# Editing a minibinder against a DUF385 domain-containing protein

The target was a DUF385 domain-containing protein from a Myxococcales bacterium.

Target sequence: MIRSRTLSSIDSMNLALVRLLHIPVLHWLASAGLMTISLRGRRSGRSFRFPVGYHDQSDAVIVLVSDAKGRQWWRNFESPWPATLQIRGGARDMIGEVLDPGTAEFARRVGDFFARAAFLPRIFGVEFDPTRGLGQEQMKTLGDTAAAVRFRVVDSSEGGVD

Starting binder sequence: SLEEFIISLFTPEDDPDDKKLKKLIAKVVKEVKAGNEEAFKKAFSDFSDYYTEDYGEQFDKQGLEYLKAFLEDLVEKMRRLRRRQ

Modelled complex:
């Protein structure tokens, strides 16, 4: 006679644990994920490789830099500079360029990233309301303390419509 | 899996078989699943200290800060779920 399996609360809890871990991990990867960036220093020629948070905005990948004055690697992108972004399913060779603070593009790109990753505004020391976007005070704070780097594909026929 | 994702992000190209790094990451994930806030904080600190030990000023710790914040939320959710009465 085939022994029946008894349904138990342990089996139900284990299934709930699997769902609890999968859903938040998938959401995090889709909205405010981590990737690996690789670049060579413009002056030194040294290779740099480390994880960063990113937001894929379709026409560009955006990386935000907190405490920017104390960090040097993003300055390589003060004019267009190549980097390789390792995002989930593959490596992408892209050109990075720092966005000018106080511009409409900076406000849009940063605001879209904050709207996608609710933990970010507090890391940057600003209040953020997604229905209002970034106000003048938030833009001043971000301009003083942060940087944003916009990465686009190198092939203008695929990504350079403007 | 979460463990494999973190390993893939933090494994250096010049030492792809760093067994200590993998063990530290496995411990972090274990304590997240257990919902144990104190053990998670220690495990993450041990992992973070080990990972950053040799990288110097050219390493950006912001990725570690993002990961920590995300995992702290998971630890709290797991704690609520695993509560024993």
């Amino acid at each position: 006679m085939i022994r029946s399996r008894t349904l138990s609360s342990i089996d139900s809890m284990n299934l709930a644990l699997v769902r609890l871990l999968h859903i938040p991990v998938l959401h995090w990867l889709a909205s405010a994920g981590l990737m690996t960036i690789s670049l060579r220093g413009r002056r030194s020629g040294r290779s740099f490789r480390f994880p960063v948070g990113y937001h894929d905005q379709s026409d560009a990948v955006i990386v935000l830099v907190s405490d920017a004055k104390g960090r040097q690697w993003w300055r390589n992108f003060e004019s267009p500079w190549p980097a390789t972004l390792q995002i989930r399913g593959g490596a992408r060779d892209m050109i990075g360029e720092v966005l000018d603070p106080g511009t409409a593009e900076f406000a849009r790109r940063v605001g879209d990233f904050f709207a996608r990753a609710a933990f970010l505004p507090r890391i940057f020391g600003v209040e953020f309301d997604p229905t209002r976007g970034l106000g003048q005070e938030q833009m001043k704070t971000l301009g003083d303390t942060a940087a944003a780097v916009r990465f686009r594909v190198v092939d203008s026929s695929e990504g350079g419509v403007d | 899996s979460l463990e494999e994702f973190i390993i893939s992000l933090f494994t250096p190209e010049d030492d792809p078989d760093d067994k200590k790094l993998k063990k530290l990451i496995a411990k972090v994930v274990k304590e997240v699943k257990a919902g144990n806030e104190e053990a998670f904080k220690k495990a993450f600190s041990d992992f973070s200290d080990y990972y950053t030990e040799d990288y110097g000023e050219q390493f950006d710790k912001q990725g570690l800060e993002y990961l920590k914040a995300f995992l702290e939320d998971l630890v709290e959710k797991m704690r609520r779920l695993r509560r024993r009465q």

Every structure and outcome described here was computed, not measured.

Round 1. The sequence containing F10->D was predicted to bind about as tightly as the starting design, which remained the reference. The first-helix phenylalanine had rested against target P51, whereas aspartate found no steady partner. The pose shifted and binder F59 reached P51 instead, perhaps compensating.

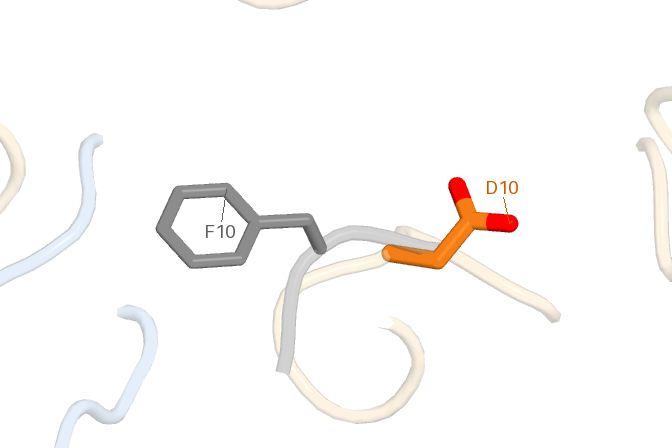
F10->D, with no target residue near enough to draw; close-ups show the old side chain in gray, the new in orange and target residues in blue. Here and below, any dashes link polar atoms that lie close in one sampled model; the discussion ignores those that don't recur across predictions.

Round 2. Carrying E13->R, the binder was essentially unchanged in predicted binding, and the edit was not kept. This loop position still touched target R49, but a salt bridge gave way to neighboring positive charges. Tolerance of that reversal suggested the bridge contributed little.

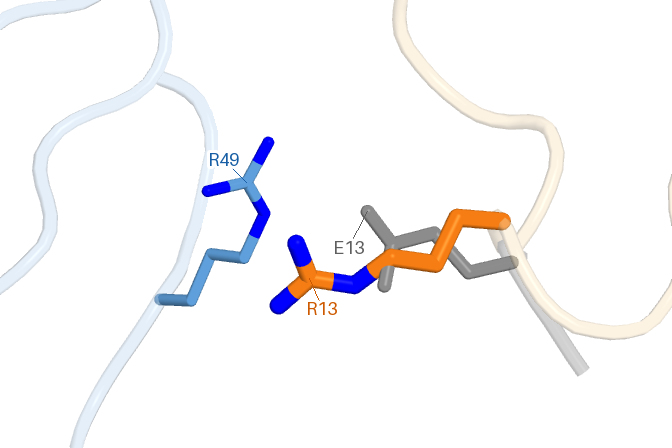
E13->R beside target R49.

Round 3. L67->I appeared unfavorable to predicted binding and was dropped. Both side chains met target L34 from the fourth helix, though binder M78 lost target L17. Isoleucine branches closer to the backbone and may have suited the helix less well, but the contacts gave no clear explanation.

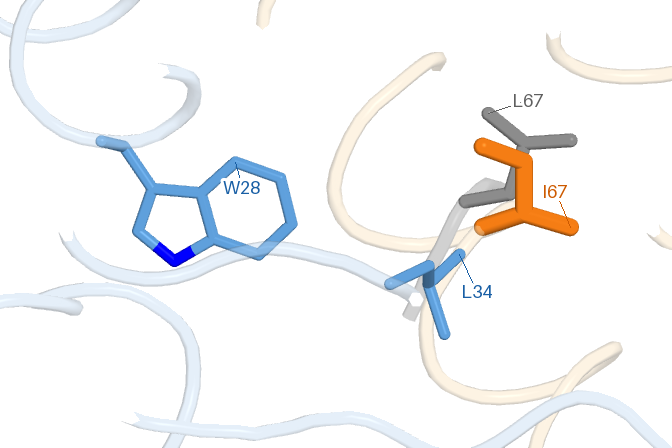
L67->I with target W28 and L34.

Round 4. The L2->S/L9->N variant probably bound less strongly, by prediction, and was discarded. In the first helix, L2 had grazed target V25 and L9 had lain against target L34 and M35. Serine made no steady contact, and asparagine only brushed target R88 and G89. The pose shifted, and binder F5 and F10 lost their partners too. Lost hydrophobic packing was a plausible cause, though neither edit was tested alone.

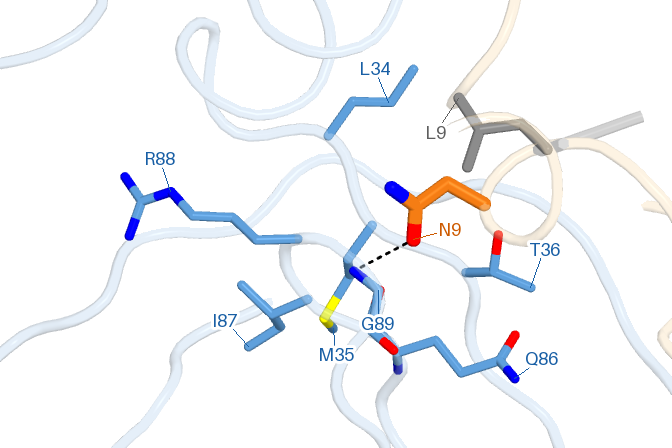
L9->N with target L34, M35, T36, R88 and G89.

Round 5. Swapped into the reference, F10->I/D60->R severely impaired predicted binding and was rejected. The complex could not be placed reliably. Binder F10 had touched target P51, while D60, in the fourth helix, had contacted target F50, hydrogen-bonded to W73 and formed a salt bridge with R71. Since position 10 had tolerated aspartate, placing arginine near R71 was the likelier problem, though this was not isolated.

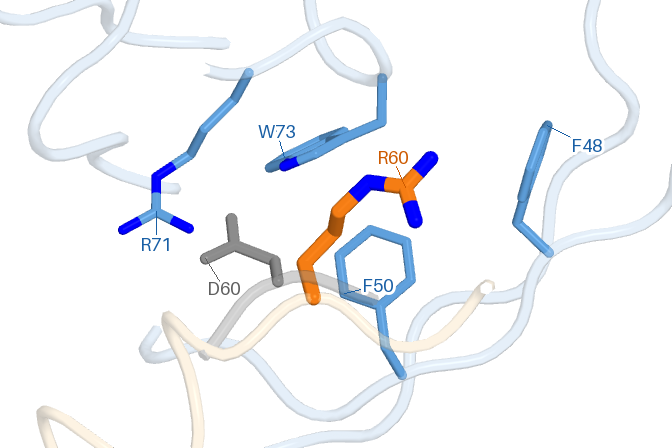
D60->R with target F48, F50, R71 and W73.

Round 6. The sequence containing F70->L was predicted to bind more loosely, so the reference stood. The fourth-helix ring had covered target P24, V25 and W28. In a shifted pose, leucine kept W28 but otherwise met target L29 and F119, and binder M78 lost target L17. The broad aromatic ring may have seated the helix better than a smaller hydrophobic group could.

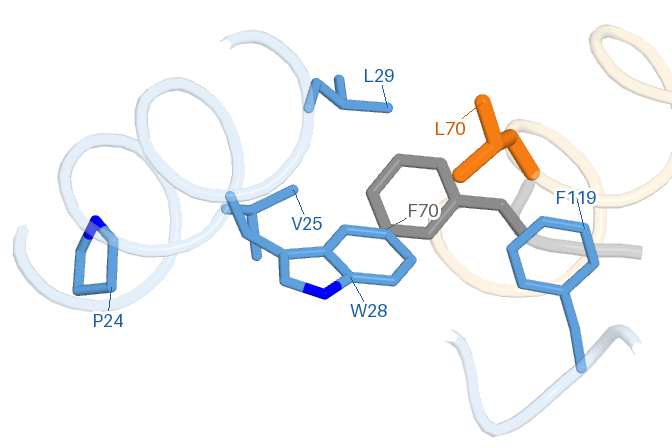
F70->L with target P24, V25, W28, L29 and F119.

Round 7. With Q62->V/M78->L, the binder was impaired in predicted binding, and neither edit was kept. Both sat in the fourth helix, where Q62 had hydrogen-bonded to target L64 and S66, and M78 had nestled against target L17, L20 and L21. Valine cannot make side-chain hydrogen bonds, and leucine has less reach than methionine. Without a dependable pose, either remained a possible cause.

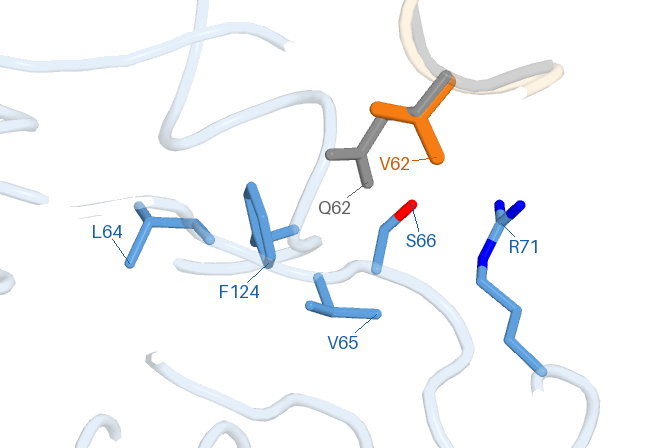
Q62->V with target L64, V65, S66, R71 and F124.

Round 8. Q62->E seemed inconsequential for predicted binding and was not adopted. Glutamate gave up the hydrogen bond to target L64, kept one to the S66 backbone, touched V65 and formed a salt bridge with R71. One set of polar contacts apparently substituted for another.

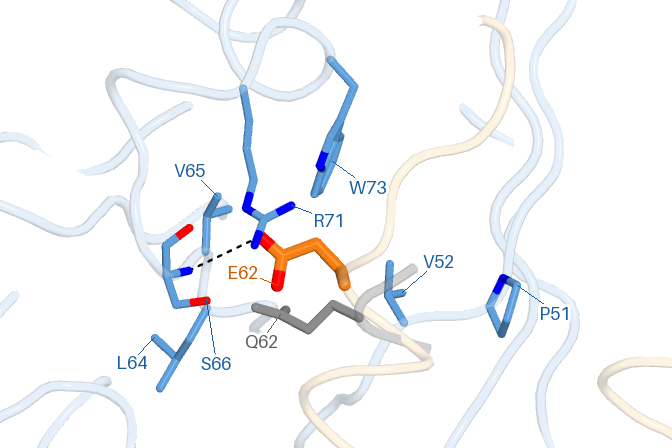
Q62->E with target L64, V65, S66, R71 and W73.

Round 9. The E13->A/Y66->R variant was expected to bind far less strongly and was discarded. It yielded no trustworthy pose. Alanine removed the bridge to target R49, which round 2 had suggested was dispensable. Suspicion therefore fell on binder Y66, whose ring had sat among target L34, G53, F119, L120 and I123, a nonpolar setting poorly suited to a charge.

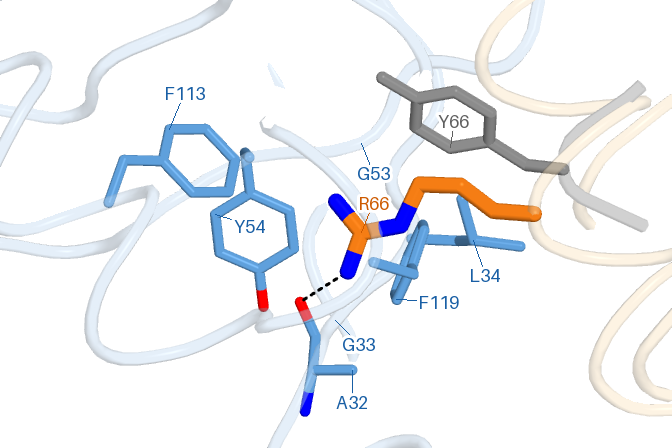
Y66->R with target G33, L34, G53, F113 and F119.

Round 10. Introduced into the reference, Y66->A/L81->I sharply weakened predicted binding and was rejected. The pose was again uncertain. Alanine removed the ring from that same pocket, while isoleucine reshaped a fourth-helix side chain that had met target L17 and L20. Together with round 9, this pointed to a need for the bulky ring, although Y66 was never edited alone.

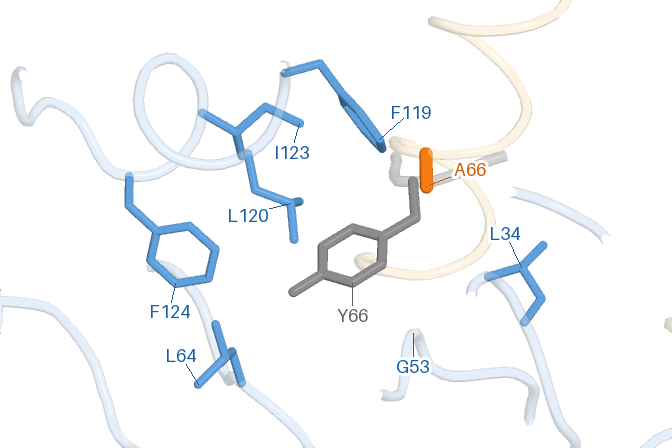
Y66->A with target L34, G53, F119, L120 and I123.

Round 11. The sequence containing Y51->N was predicted to bind far more loosely and was dropped. No reliable pose emerged. Binder Y51, in the third helix, had only grazed target P51, so its contacts did not explain the loss. The tyrosine may instead have supported the binder's own fold.

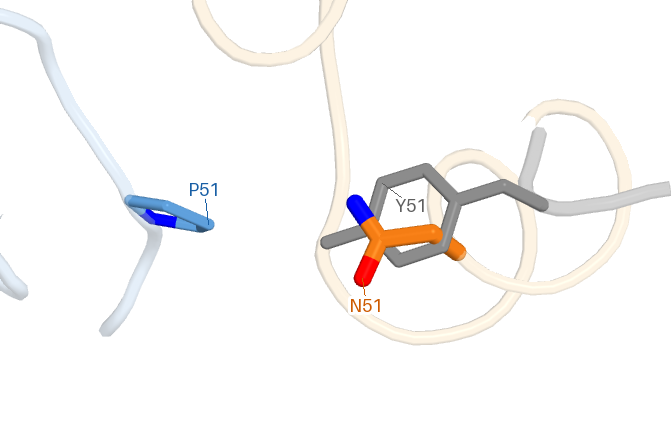
Y51->N near target P51.

Round 12. Carrying Q58->A, the binder matched the reference in predicted binding and did not replace it. This fourth-helix glutamine had leaned on target F48, and alanine had no lasting contact. That interaction was apparently expendable.

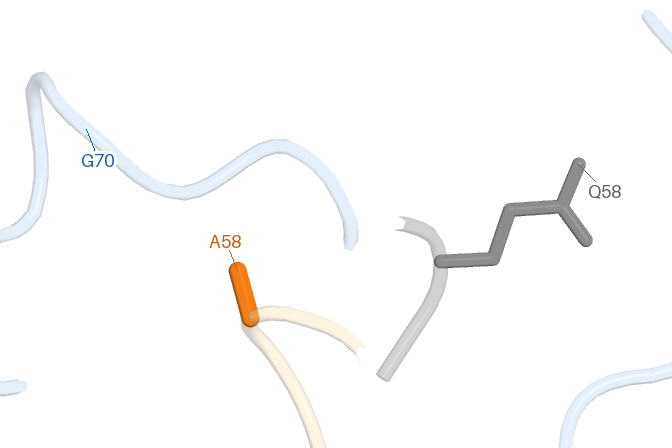
Q58->A near target G70.

Round 13. Q58->E/Q62->F appeared unfavorable to predicted binding and was not kept. Glutamate left target F48 and only skimmed Q72 and W73. Phenylalanine gained nonpolar contacts with target G53, L64, L120 and F124 but forfeited the hydrogen bonds of binder Q62. A preference for polarity at 62 would fit rounds 7 and 8 as well, though both nonpolar replacements came with another edit.

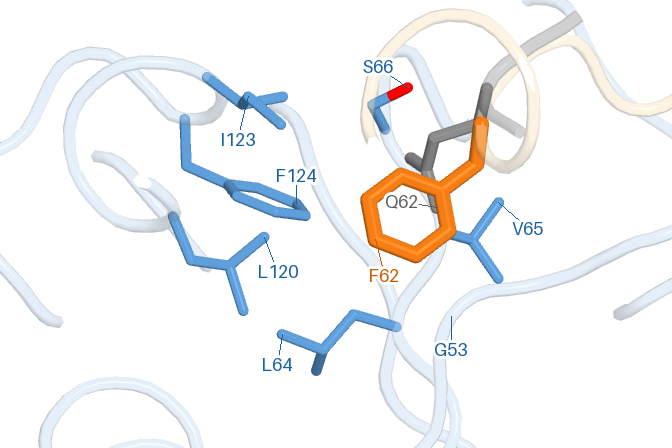
Q62->F with target G53, L64, S66, L120 and F124.

Round 14. The L2->Y variant probably bound about as strongly, by prediction, and the reference stayed. Tyrosine settled against target V25, which leucine had scarcely reached, but binder F70 lost that same residue. The contact may simply have changed hands.

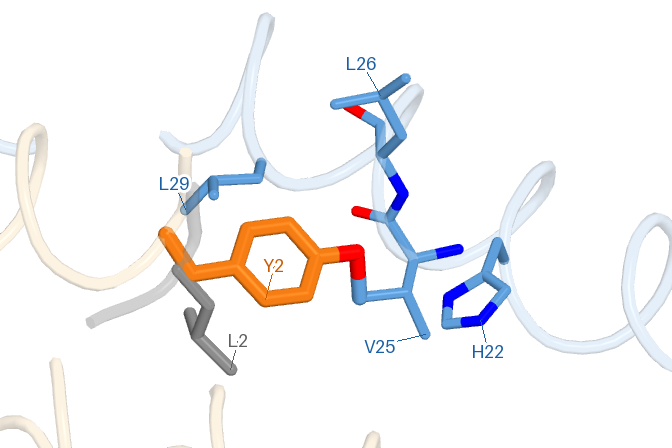
L2->Y with target H22, V25, L26 and L29.

Round 15. Swapped into the reference, F59->E boosted predicted binding, and this variant became the new reference. The fourth-helix glutamate retained phenylalanine's contact with target F50 and added W73. Binder E65 gained a hydrogen bond to target S66, while binder D60 lost its salt bridge with target R71. The benefit may have come from this local rearrangement, since E59 itself gained no salt bridge.

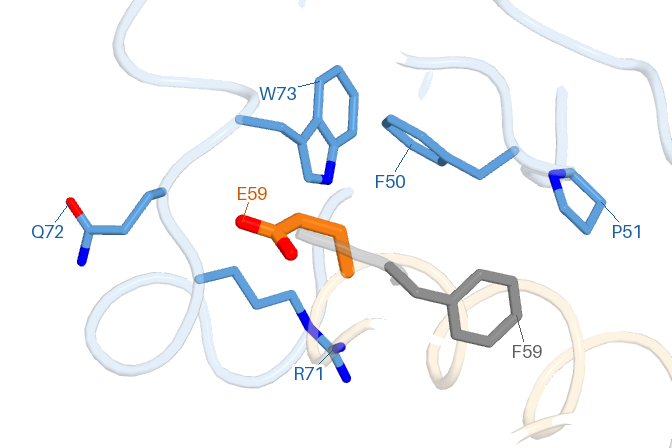
F59->E with target F50, P51, R71, Q72 and W73.

Round 16. The sequence containing L9->I was predicted to bind more tightly and became the reference, with E59 retained. Isoleucine kept target L34 and M35 and also reached P51. Binder F10 gained target L34, and binder G63 formed a backbone hydrogen bond with target P51. In keeping with round 4, this site seemed to favor a hydrophobic side chain, with isoleucine's shape fitting more snugly.

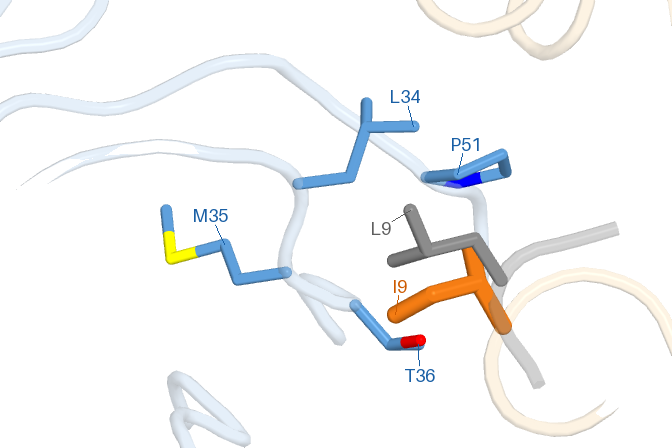
L9->I with target L34, M35, T36 and P51.

Round 17. Carrying T52->L/Q85->L, the binder improved on the reference in predicted binding, and both edits were kept. Position 52, in the third helix, had no steady target contact before or after. At the C-terminus, glutamine had just brushed target M13, whereas leucine lay against M13 and L17 and hydrogen-bonded through its backbone to target R5. Extra hydrophobic packing was a plausible explanation, but an internal effect of binder L52 could not be excluded.

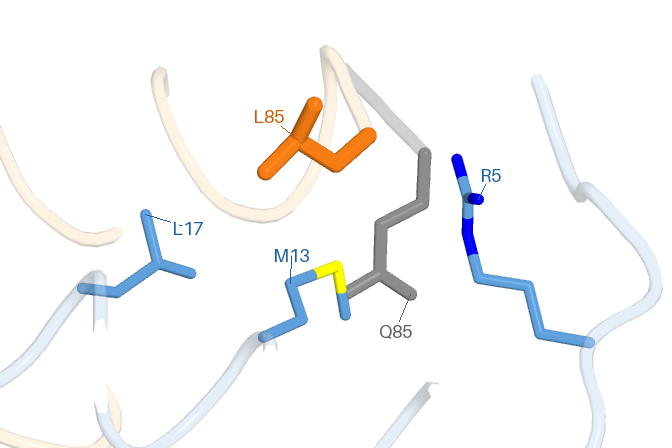
Q85->L with target R5, M13 and L17.

The best design carried L9->I/T52->L/F59->E/Q85->L. Its predicted binding was far better than the starting design's, and its interface was modelled with confidence.

Final binder sequence: SLEEFIISIFTPEDDPDDKKLKKLIAKVVKEVKAGNEEAFKKAFSDFSDYYLEDYGEQEDKQGLEYLKAFLEDLVEKMRRLRRRL

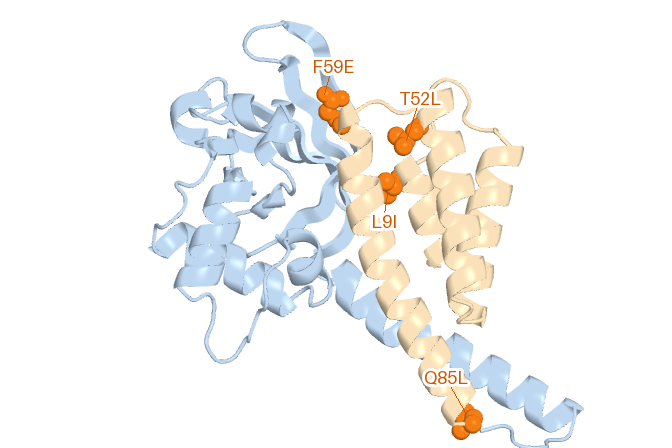
The final complex, with the target in pale blue, the binder in pale orange and the side chains that differ from the start as orange spheres.

The predictions favored a hydrophobic interface carried mainly by the binder's fourth helix. They supported aromatic rings at binder 66, among target L34, F119 and L120, and at 70, against target V25 and W28. Leucine was preferred to isoleucine at binder 67, while the reverse held at 9, beside target L34 and P51. Binder L74, M78, L81 and L85 covered the nonpolar stretch from target M13 to P24, though their individual contributions were not isolated.

Near target S66, R71 and W73, the predictions favored glutamate at binder 59 and accepted glutamine or glutamate at 62. Binder 2, 10, 13 and 58 each tolerated a substitution without gain. The clearest edits to avoid were Y51->N, L67->I and F70->L. Paired edits also argued, less firmly, against a small or charged residue at binder 66, arginine at 60, a nonpolar residue at 62 and a polar one at 9.